The target was a thioredoxin from Bacillota, or possibly one domain of it: MEQVNSIPEMNAFRKNNEMLLVYFGNNTCSVCRAIMPKINSIIASYPFIKAVKIDAQKSTELSASYGVFTVPVVMLFIKGKETIREAGIISLISLEEKISRYYSLFYEGN

The starting design was a helical minibinder of 77 residues: PERERERARRLLVDLAAEKDPELGRLFALMLDDIAGARPEDQDHYLELARIMIRRNGLSEAAARTIERFAEELRRER

This is the structural model for those sequences.
Amino acid sequence: MEQVNSIPEMNAFRKNNEMLLVYFGNNTCSVCRAIMPKINSIIASYPFIKAVKIDAQKSTELSASYGVFTVPVVMLFIKGKETIREAGIISLISLEEKISRYYSLFYEGN
Amino acid sequence: PERERERARRLLVDLAAEKDPELGRLFALMLDDIAGARPEDQDHYLELARIMIRRNGLSEAAARTIERFAEELRRER
Repeated sequence: MEQVNSIPEMNAFRKNNEMLLVYFGNNTCSVCRAIMPKINSIIASYPFIKAVKIDAQKSTELSASYGVFTVPVVMLFIKGKETIREAGIISLISLEEKISRYYSLFYEGN
Repeated sequence: PERERERARRLLVDLAAEKDPELGRLFALMLDDIAGARPEDQDHYLELARIMIRRNGLSEAAARTIERFAEELRRER
């Protein structure tokens, strides 16, 4: 998962990726260490989703610009706009259900 | 306005389900997300719905129905 460190980089990723998952975390957060491998496992099933991570402790201005003041937070951007935001106690089952629904409607036509 | 939006929702779900029952289920969930979203976010979700109607090969009736849903949603703001 590629790390993003600045607002211009984030703007470019949002512009250039039809679906972008953004994970906000840091290395000192035990919940973050537990959940990030599971996020990576989820996105492995969705090849058209680009995933990036933001270290919210090292990149506080970037994180604050997205309203992220505590971690972990997971966001999904579709066509450059925030479509999913999960924060606090994150249900990975609920997160994957929402991702799967949008992905199927967007990419897996009948 | 809300009653008319609910009719448009049901019609779009039914049109999607005629093509594929699973598609009907997915559109039902999406339309509920749109109605529950903040007013400033609804136009984004509506644009996604339009793209998804096209990508899933739904009819012109479905395309007209999403626009009716959008119009009623605007009247509720």

The site centred on the target helix bearing Arg101, Tyr102, Leu105 and Phe106. Beside it lay the strand residues Ile78, Lys81 and Thr83, with loops supplying Glu18, Lys79, Gly109 and Asn110. The binder met this surface mainly with its second and third helices. All structures and effects here were computed, by comparing predicted interfaces, and none was measured.

## Position 52

The first mutant changed the binder's methionine 52 to tyrosine. The methionine, on the third helix, had packed against the target's Tyr102, Leu105 and Phe106. The result was a predicted loss, with no reliable binding mode. A rigid ring probably could not fit where the flexible chain had.

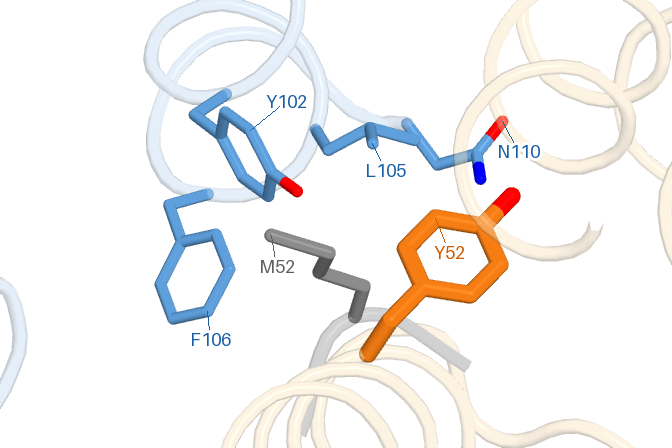
Methionine 52 to tyrosine near the target's Tyr102, Leu105 and Phe106, with the old side chain gray, the new one orange and target residues blue. Throughout, dashed lines are the polar contacts of just the one model drawn; the text follows the consensus of the predictions, so the two can differ.

## Positions 45 and 65

Tyrosine 45 to leucine came together with threonine 65 to alanine. Tyr45 had rested on the target's Thr83 and hydrogen-bonded to its backbone, while Thr65, on the fourth helix, had no regular contact. The pair brought a large predicted gain and became the current lead.

Leu45 packed on the target's Tyr102, Ala65 stayed off the interface, and the binder's Asp20 stopped packing on the target's Asn110. A compact hydrophobic residue may have seated the third helix better, though neither edit was tested alone.

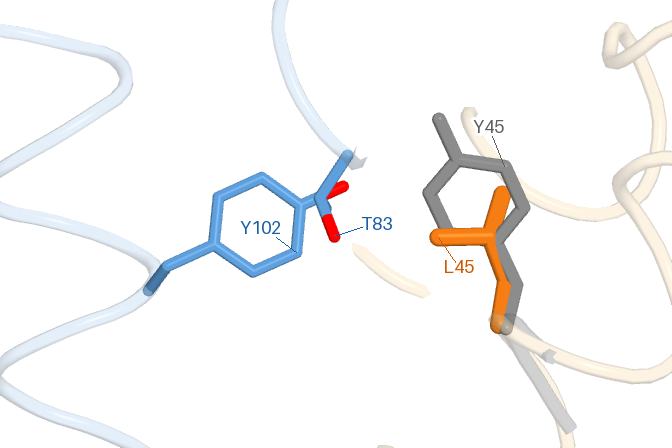
Tyrosine 45 to leucine, with the target's Thr83 and Tyr102.

## Position 56

Next came asparagine 56 to glutamine, where the asparagine had hydrogen-bonded to the backbone of the target's Leu105. This was a predicted gain, and the edit was carried forward. Gln56 reached the target backbone at Ser104, Leu105 and Glu108, although the binder's Arg55 lost its bond to the Phe106 backbone. The extra methylene likely gave the amide better access to the end of the target helix.

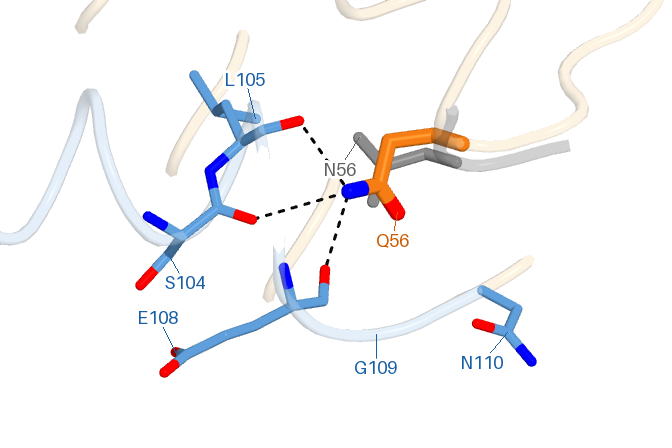
Asparagine 56 to glutamine, with the target's Ser104, Leu105 and Glu108.

## Position 29

On the second helix, leucine 29 to glutamate replaced a residue lying against the target's Arg101. Another predicted gain followed, making this mutant the current lead. Glu29 kept the packing and added a salt bridge, presumably suiting both the arginine's aliphatic stem and its charged tip.

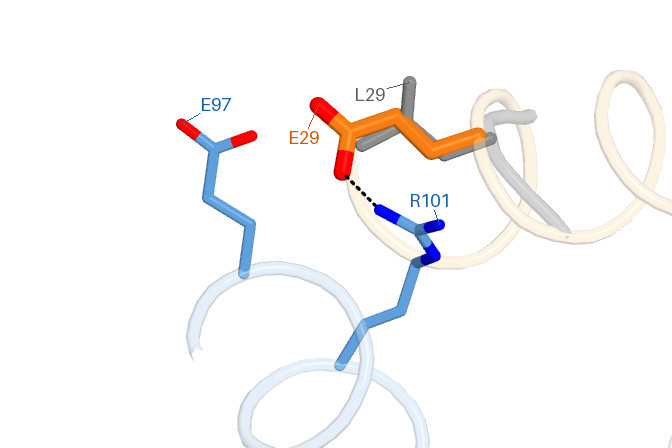
Leucine 29 to glutamate, with the target's Glu97 and Arg101.

## Position 23

Leucine 23 to glutamine altered a residue that only grazed the target's Leu105. The prediction was essentially unchanged, so the current lead stood. Gln23 hydrogen-bonded to the target's Ser104 and packed on Gly109, but the binder's Gln56 lost its bonds to Ser104 and Glu108. Packing also shifted at the binder's Leu45 and Leu48, and the exchanges may have cancelled.

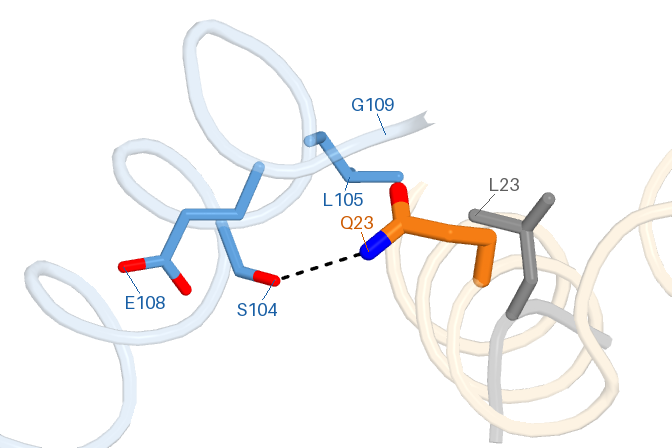
Leucine 23 to glutamine, with the target's Ser104, Leu105 and Gly109.

## Position 44

Histidine 44 to tryptophan enlarged a third-helix residue that packed on the target's Lys81 and hydrogen-bonded to Thr83. It made no appreciable predicted difference and was not retained. The indole preserved those contacts and also reached the target's Ile78, so the contacts did not explain the flat result.

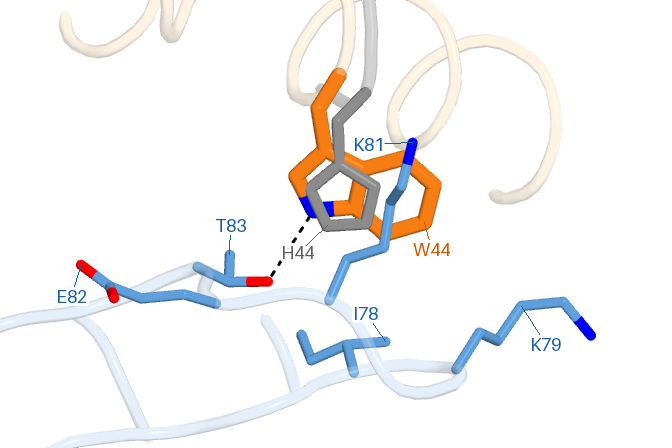
Histidine 44 to tryptophan, with the target's Ile78, Lys81 and Thr83.

## Position 52 again

Methionine 52 to lysine returned to the residue nestled among the target's Tyr102, Leu105 and Phe106. The predicted loss was large, and no convincing complex emerged. Lysine is about as long and flexible as methionine, so burying its charge was the likely problem.

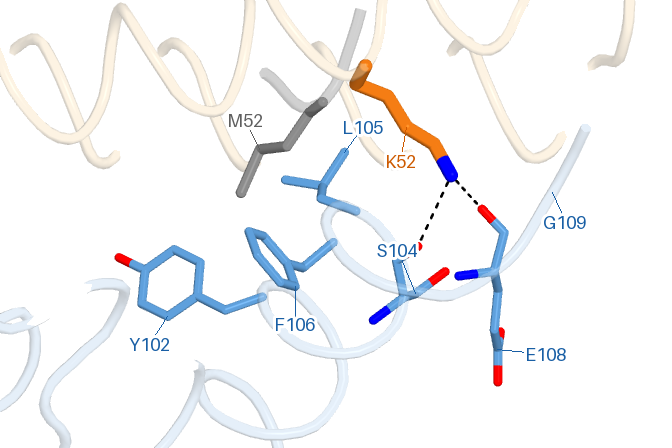
Methionine 52 to lysine, with the target's Tyr102, Leu105 and Phe106.

## Position 11

Leucine 11 to arginine fell on the first helix, at a residue with no consistent target contact. The predicted effect was neutral, and leucine stayed. The arginine did not engage the target either, which probably explained the indifference.

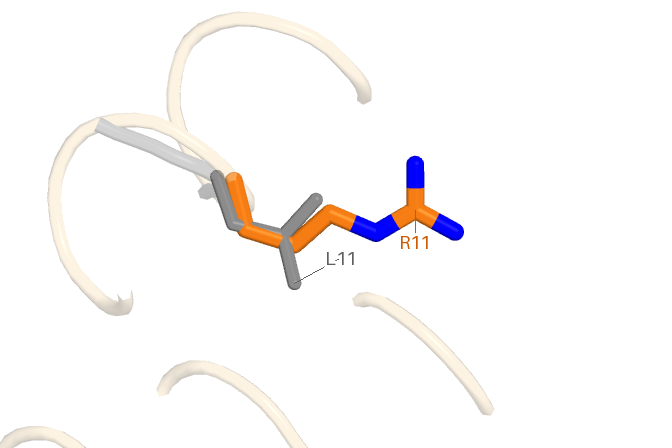
Leucine 11 to arginine, with no target residue near enough to draw.

## Positions 23 and 55

This mutant combined leucine 23 to glutamate with arginine 55 to lysine. Leu23 had brushed the target's Leu105, while Arg55 had packed on Phe106 and formed a salt bridge with the target's Glu18. Together they gave a predicted loss. Glu23 remained marginal, and Lys55 kept the packing without the bridge. Lysine's shorter reach was a plausible cause, but the glutamate could have contributed.

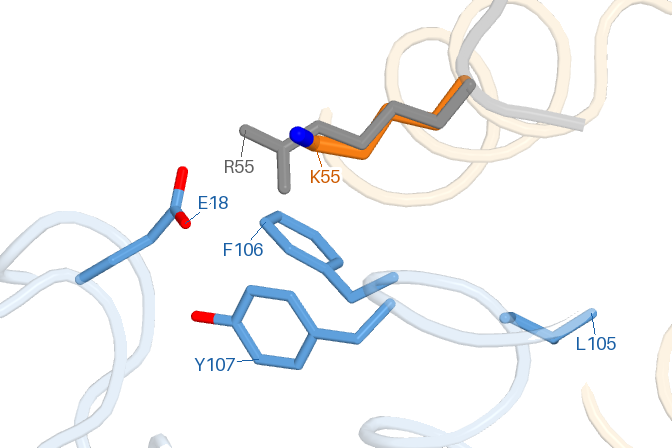
Arginine 55 to lysine, with the target's Glu18 and Phe106.

## Positions 27, 29, 30 and 44

Here the edits were phenylalanine 27 to tryptophan, glutamate 29 to serine, methionine 30 to glutamate and histidine 44 to tryptophan. On the target, Phe27 had touched Leu105, Glu29 had paired with Arg101, Met30 had packed on Tyr102 and Leu105, and His44 had met Lys81 and Thr83. The combination yielded a predicted gain and became the current lead.

Trp27 stayed on Leu105, and Ser29 touched Arg101 without a salt bridge. Glu30 took over that bridge and hydrogen-bonded to Tyr102 while preserving the methionine's packing. Trp44 again reached Ile78. Elsewhere in the binder, Leu48 gained contact with Tyr102, Ile51 left Phe106, and Gln56 lost its bonds to Ser104 and Glu108. Moving the acid may have helped, but this mutant could not apportion the credit.

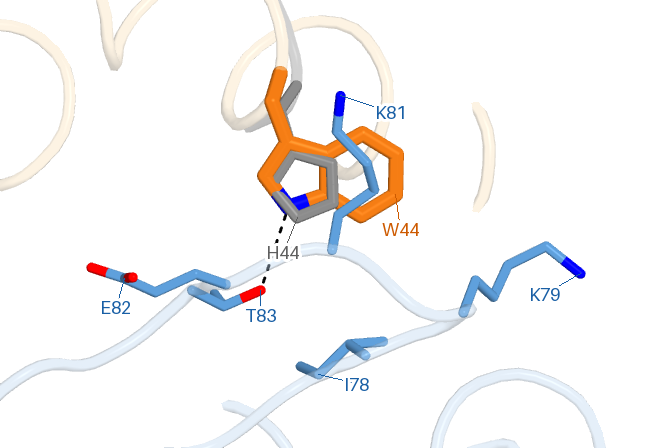
Histidine 44 to tryptophan in the combined mutant, with the target's Ile78, Lys81 and Thr83.

## Position 48

Leucine 48 to valine shortened a third-helix side chain spanning the target's Ile78, Tyr102 and Phe106. A large predicted loss resulted. Val48 touched Ile78, Lys81 and Thr83 but neither aromatic ring, and the binder's Trp44 lost its hold on Ile78 and its hydrogen bond to Thr83. Valine seemed too short to bridge the target's strand and helix.

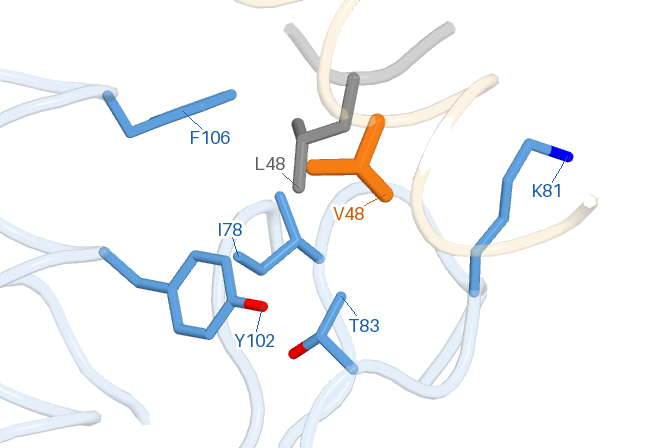
Leucine 48 to valine, with the target's Ile78, Thr83, Tyr102 and Phe106.

## Positions 19, 30, 33 and 56

Lysine 19 to methionine was joined by glutamate 30 to proline, aspartate 33 to asparagine and glutamine 56 to leucine. Lys19 had touched the target's Asn110, both acids had paired with Arg101, and Gln56 had bonded to the Leu105 backbone. The mutant showed a large predicted loss and could not be placed dependably on the target. Removing the acids, putting proline in a helix or losing the glutamine's amide could each have been responsible.

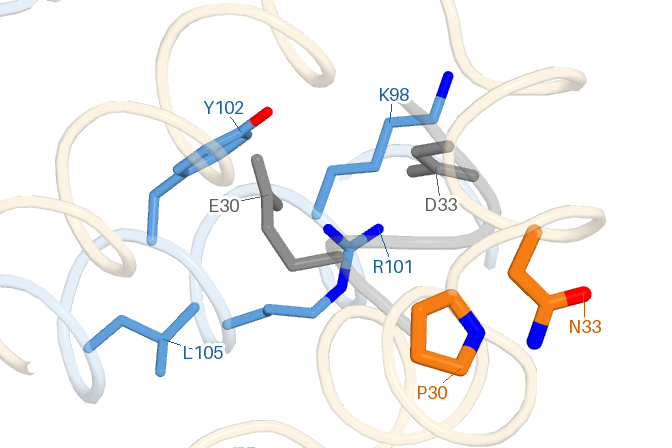
Glutamate 30 to proline and aspartate 33 to asparagine, laid onto the earlier design's pose near the target's Arg101 and Tyr102.

## Positions 19 and 55

Lysine 19 to valine accompanied arginine 55 to leucine. Lys19 had lain against the target's Asn110, and Arg55 now both packed on Phe106 and hydrogen-bonded to its backbone. Again the predicted loss was large, with the binding mode unresolved. Leucine's side chain cannot donate that hydrogen bond, a possible cause that could not be separated from the valine's effect.

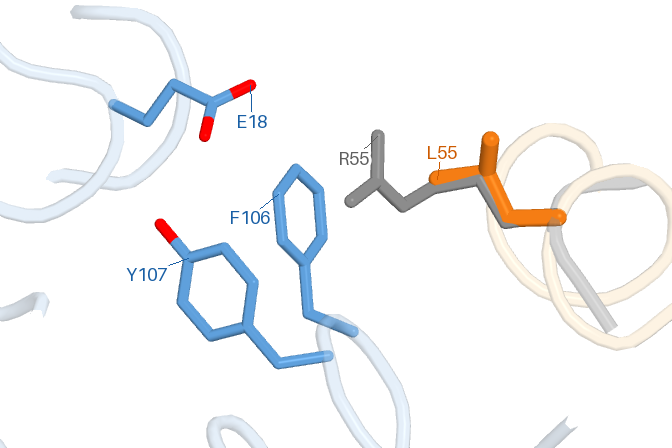
Arginine 55 to leucine, laid onto the earlier design's pose near the target's Glu18 and Phe106.

## Positions 23 and 55 again

Leucine 23 to lysine was paired with arginine 55 to tyrosine. Leu23 had skimmed the target's Leu105 and Gly109, and Arg55 had held Phe106. This too was a large predicted loss, leaving no trustworthy complex. Tyrosine may have lacked arginine's flexible reach, although the new charge at 23 also remained a suspect.

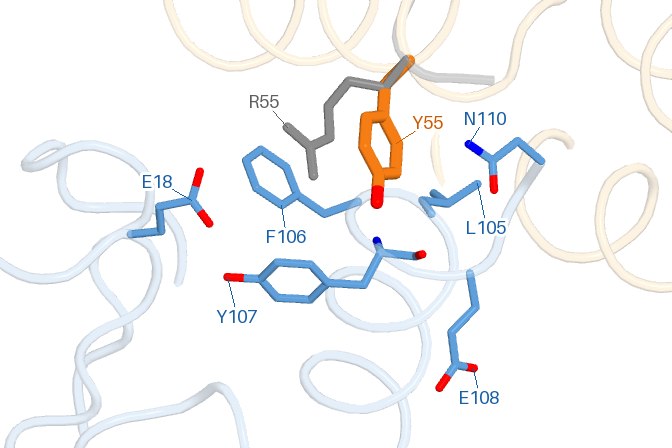
Arginine 55 to tyrosine, laid onto the earlier design's pose near the target's Glu18, Phe106 and Tyr107.

## Position 33

Aspartate 33 to glutamine neutralized a second-helix residue that formed a salt bridge with the target's Arg101 but sat near the like-charged Glu97. It produced a predicted loss. Gln33 hydrogen-bonded to Arg101 and Tyr102, and the binder's Ser29 also bonded to Arg101. The salt bridge was apparently worth more than these neutral bonds and any relief from repulsion.

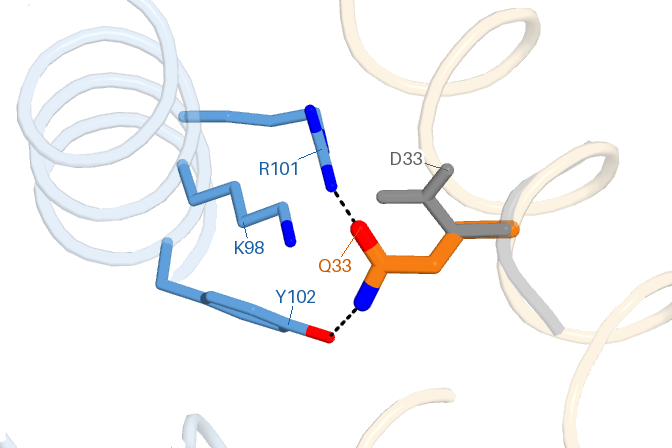
Aspartate 33 to glutamine, with the target's Arg101 and Tyr102.

## Positions 23, 27, 44 and 51

This mutant carried leucine 23 to methionine, tryptophan 27 to tyrosine, tryptophan 44 to phenylalanine and isoleucine 51 to valine. On the target, Leu23 had grazed Leu105 and Gly109, Trp27 had packed on Leu105, Trp44 had met Ile78, Lys81 and Thr83, and Ile51 had touched Lys79. Conservative as they looked, the edits caused a large predicted loss, with no credible docking. Smaller side chains and the absence of Trp44's hydrogen-bond donor may have added up.

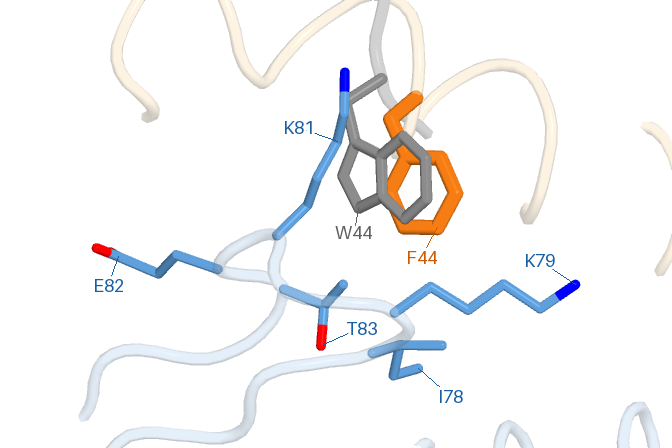
Tryptophan 44 to phenylalanine, with the target's Ile78, Lys81 and Thr83.

## Position 48 again

Leucine 48 to tyrosine put a ring where leucine had contacted the target's Ile78, Tyr102 and Phe106. The outcome was a large predicted loss, and the binder's placement became uncertain. Taken with the valine mutant, this suggested a space closely matched to leucine's size and shape.

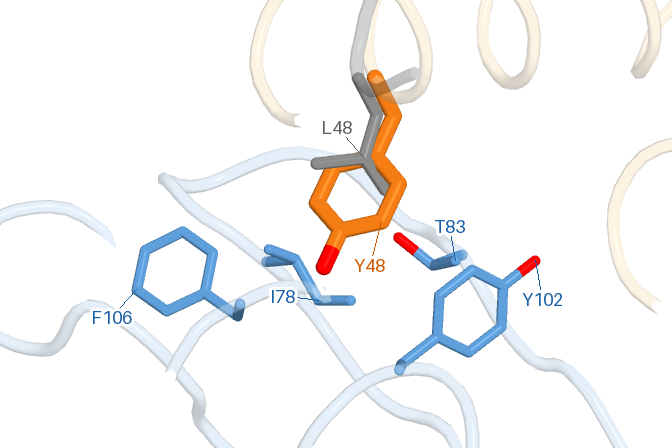
Leucine 48 to tyrosine, with the target's Ile78, Tyr102 and Phe106.

## Position 44 again

Tryptophan 44 to histidine restored the starting residue, removing the indole from the target's Ile78, Lys81 and Thr83. The reversal came out as a predicted loss. His44 kept Lys81 and Thr83 but missed Ile78, while the binder's Leu48 left Tyr102 and Ile51 regained Phe106. Tryptophan therefore helped here despite being neutral earlier, perhaps because the accompanying second-helix edits had changed the fit.

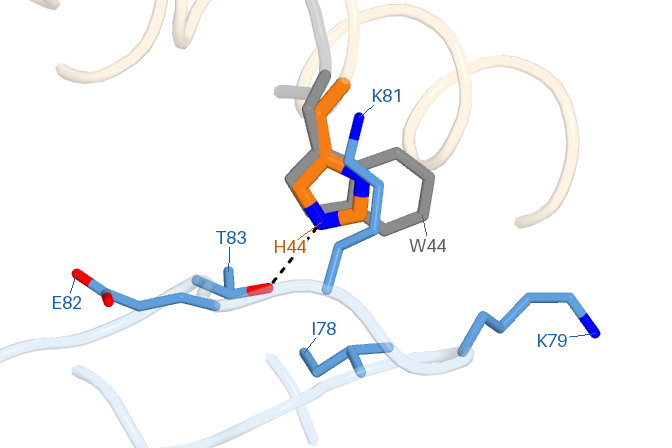
Tryptophan 44 to histidine, with the target's Ile78, Lys81 and Thr83.

## What the target favored

The best design overall was the mutant edited together at 27, 29, 30 and 44: PERERERARRLLVDLAAEKDPELGRLWASELDDIAGARPEDQDWLLELARIMIRRQGLSEAAARAIERFAEELRRER

It differed from the start at Trp27, Ser29, Glu30, Trp44, Leu45, Gln56 and Ala65, and showed a large predicted gain with a confidently modelled interface.

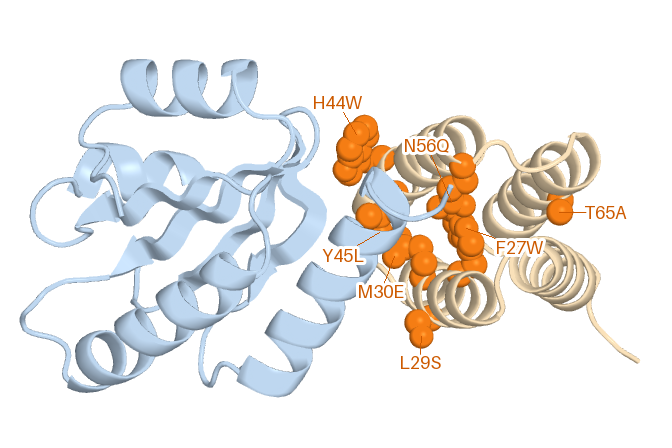
The final complex, with the target pale blue, the binder pale orange and side chains that differ from the start as orange spheres.

The predictions favored a closely fitted hydrophobic centre, with the binder's Leu48 and Met52 against the target's Ile78, Tyr102, Leu105 and Phe106, and its Leu26 and Trp27 also covering Leu105. Around that centre they favored acids facing the target's Arg101, finally at binder positions 30 and 33, and glutamine at 56 to reach the target backbone. Tryptophan at 44 suited the strand once the second helix had changed. Leucine at 45 and arginine at 55 were also preferred, though only on evidence from combined edits.

The predictions argued against tyrosine at 48 or 52, a shorter residue at 48, a positive charge at 52, and trading the salt bridge at 33 for neutral hydrogen bonds. Single edits at the outlying positions 11 and 23 offered no predicted benefit.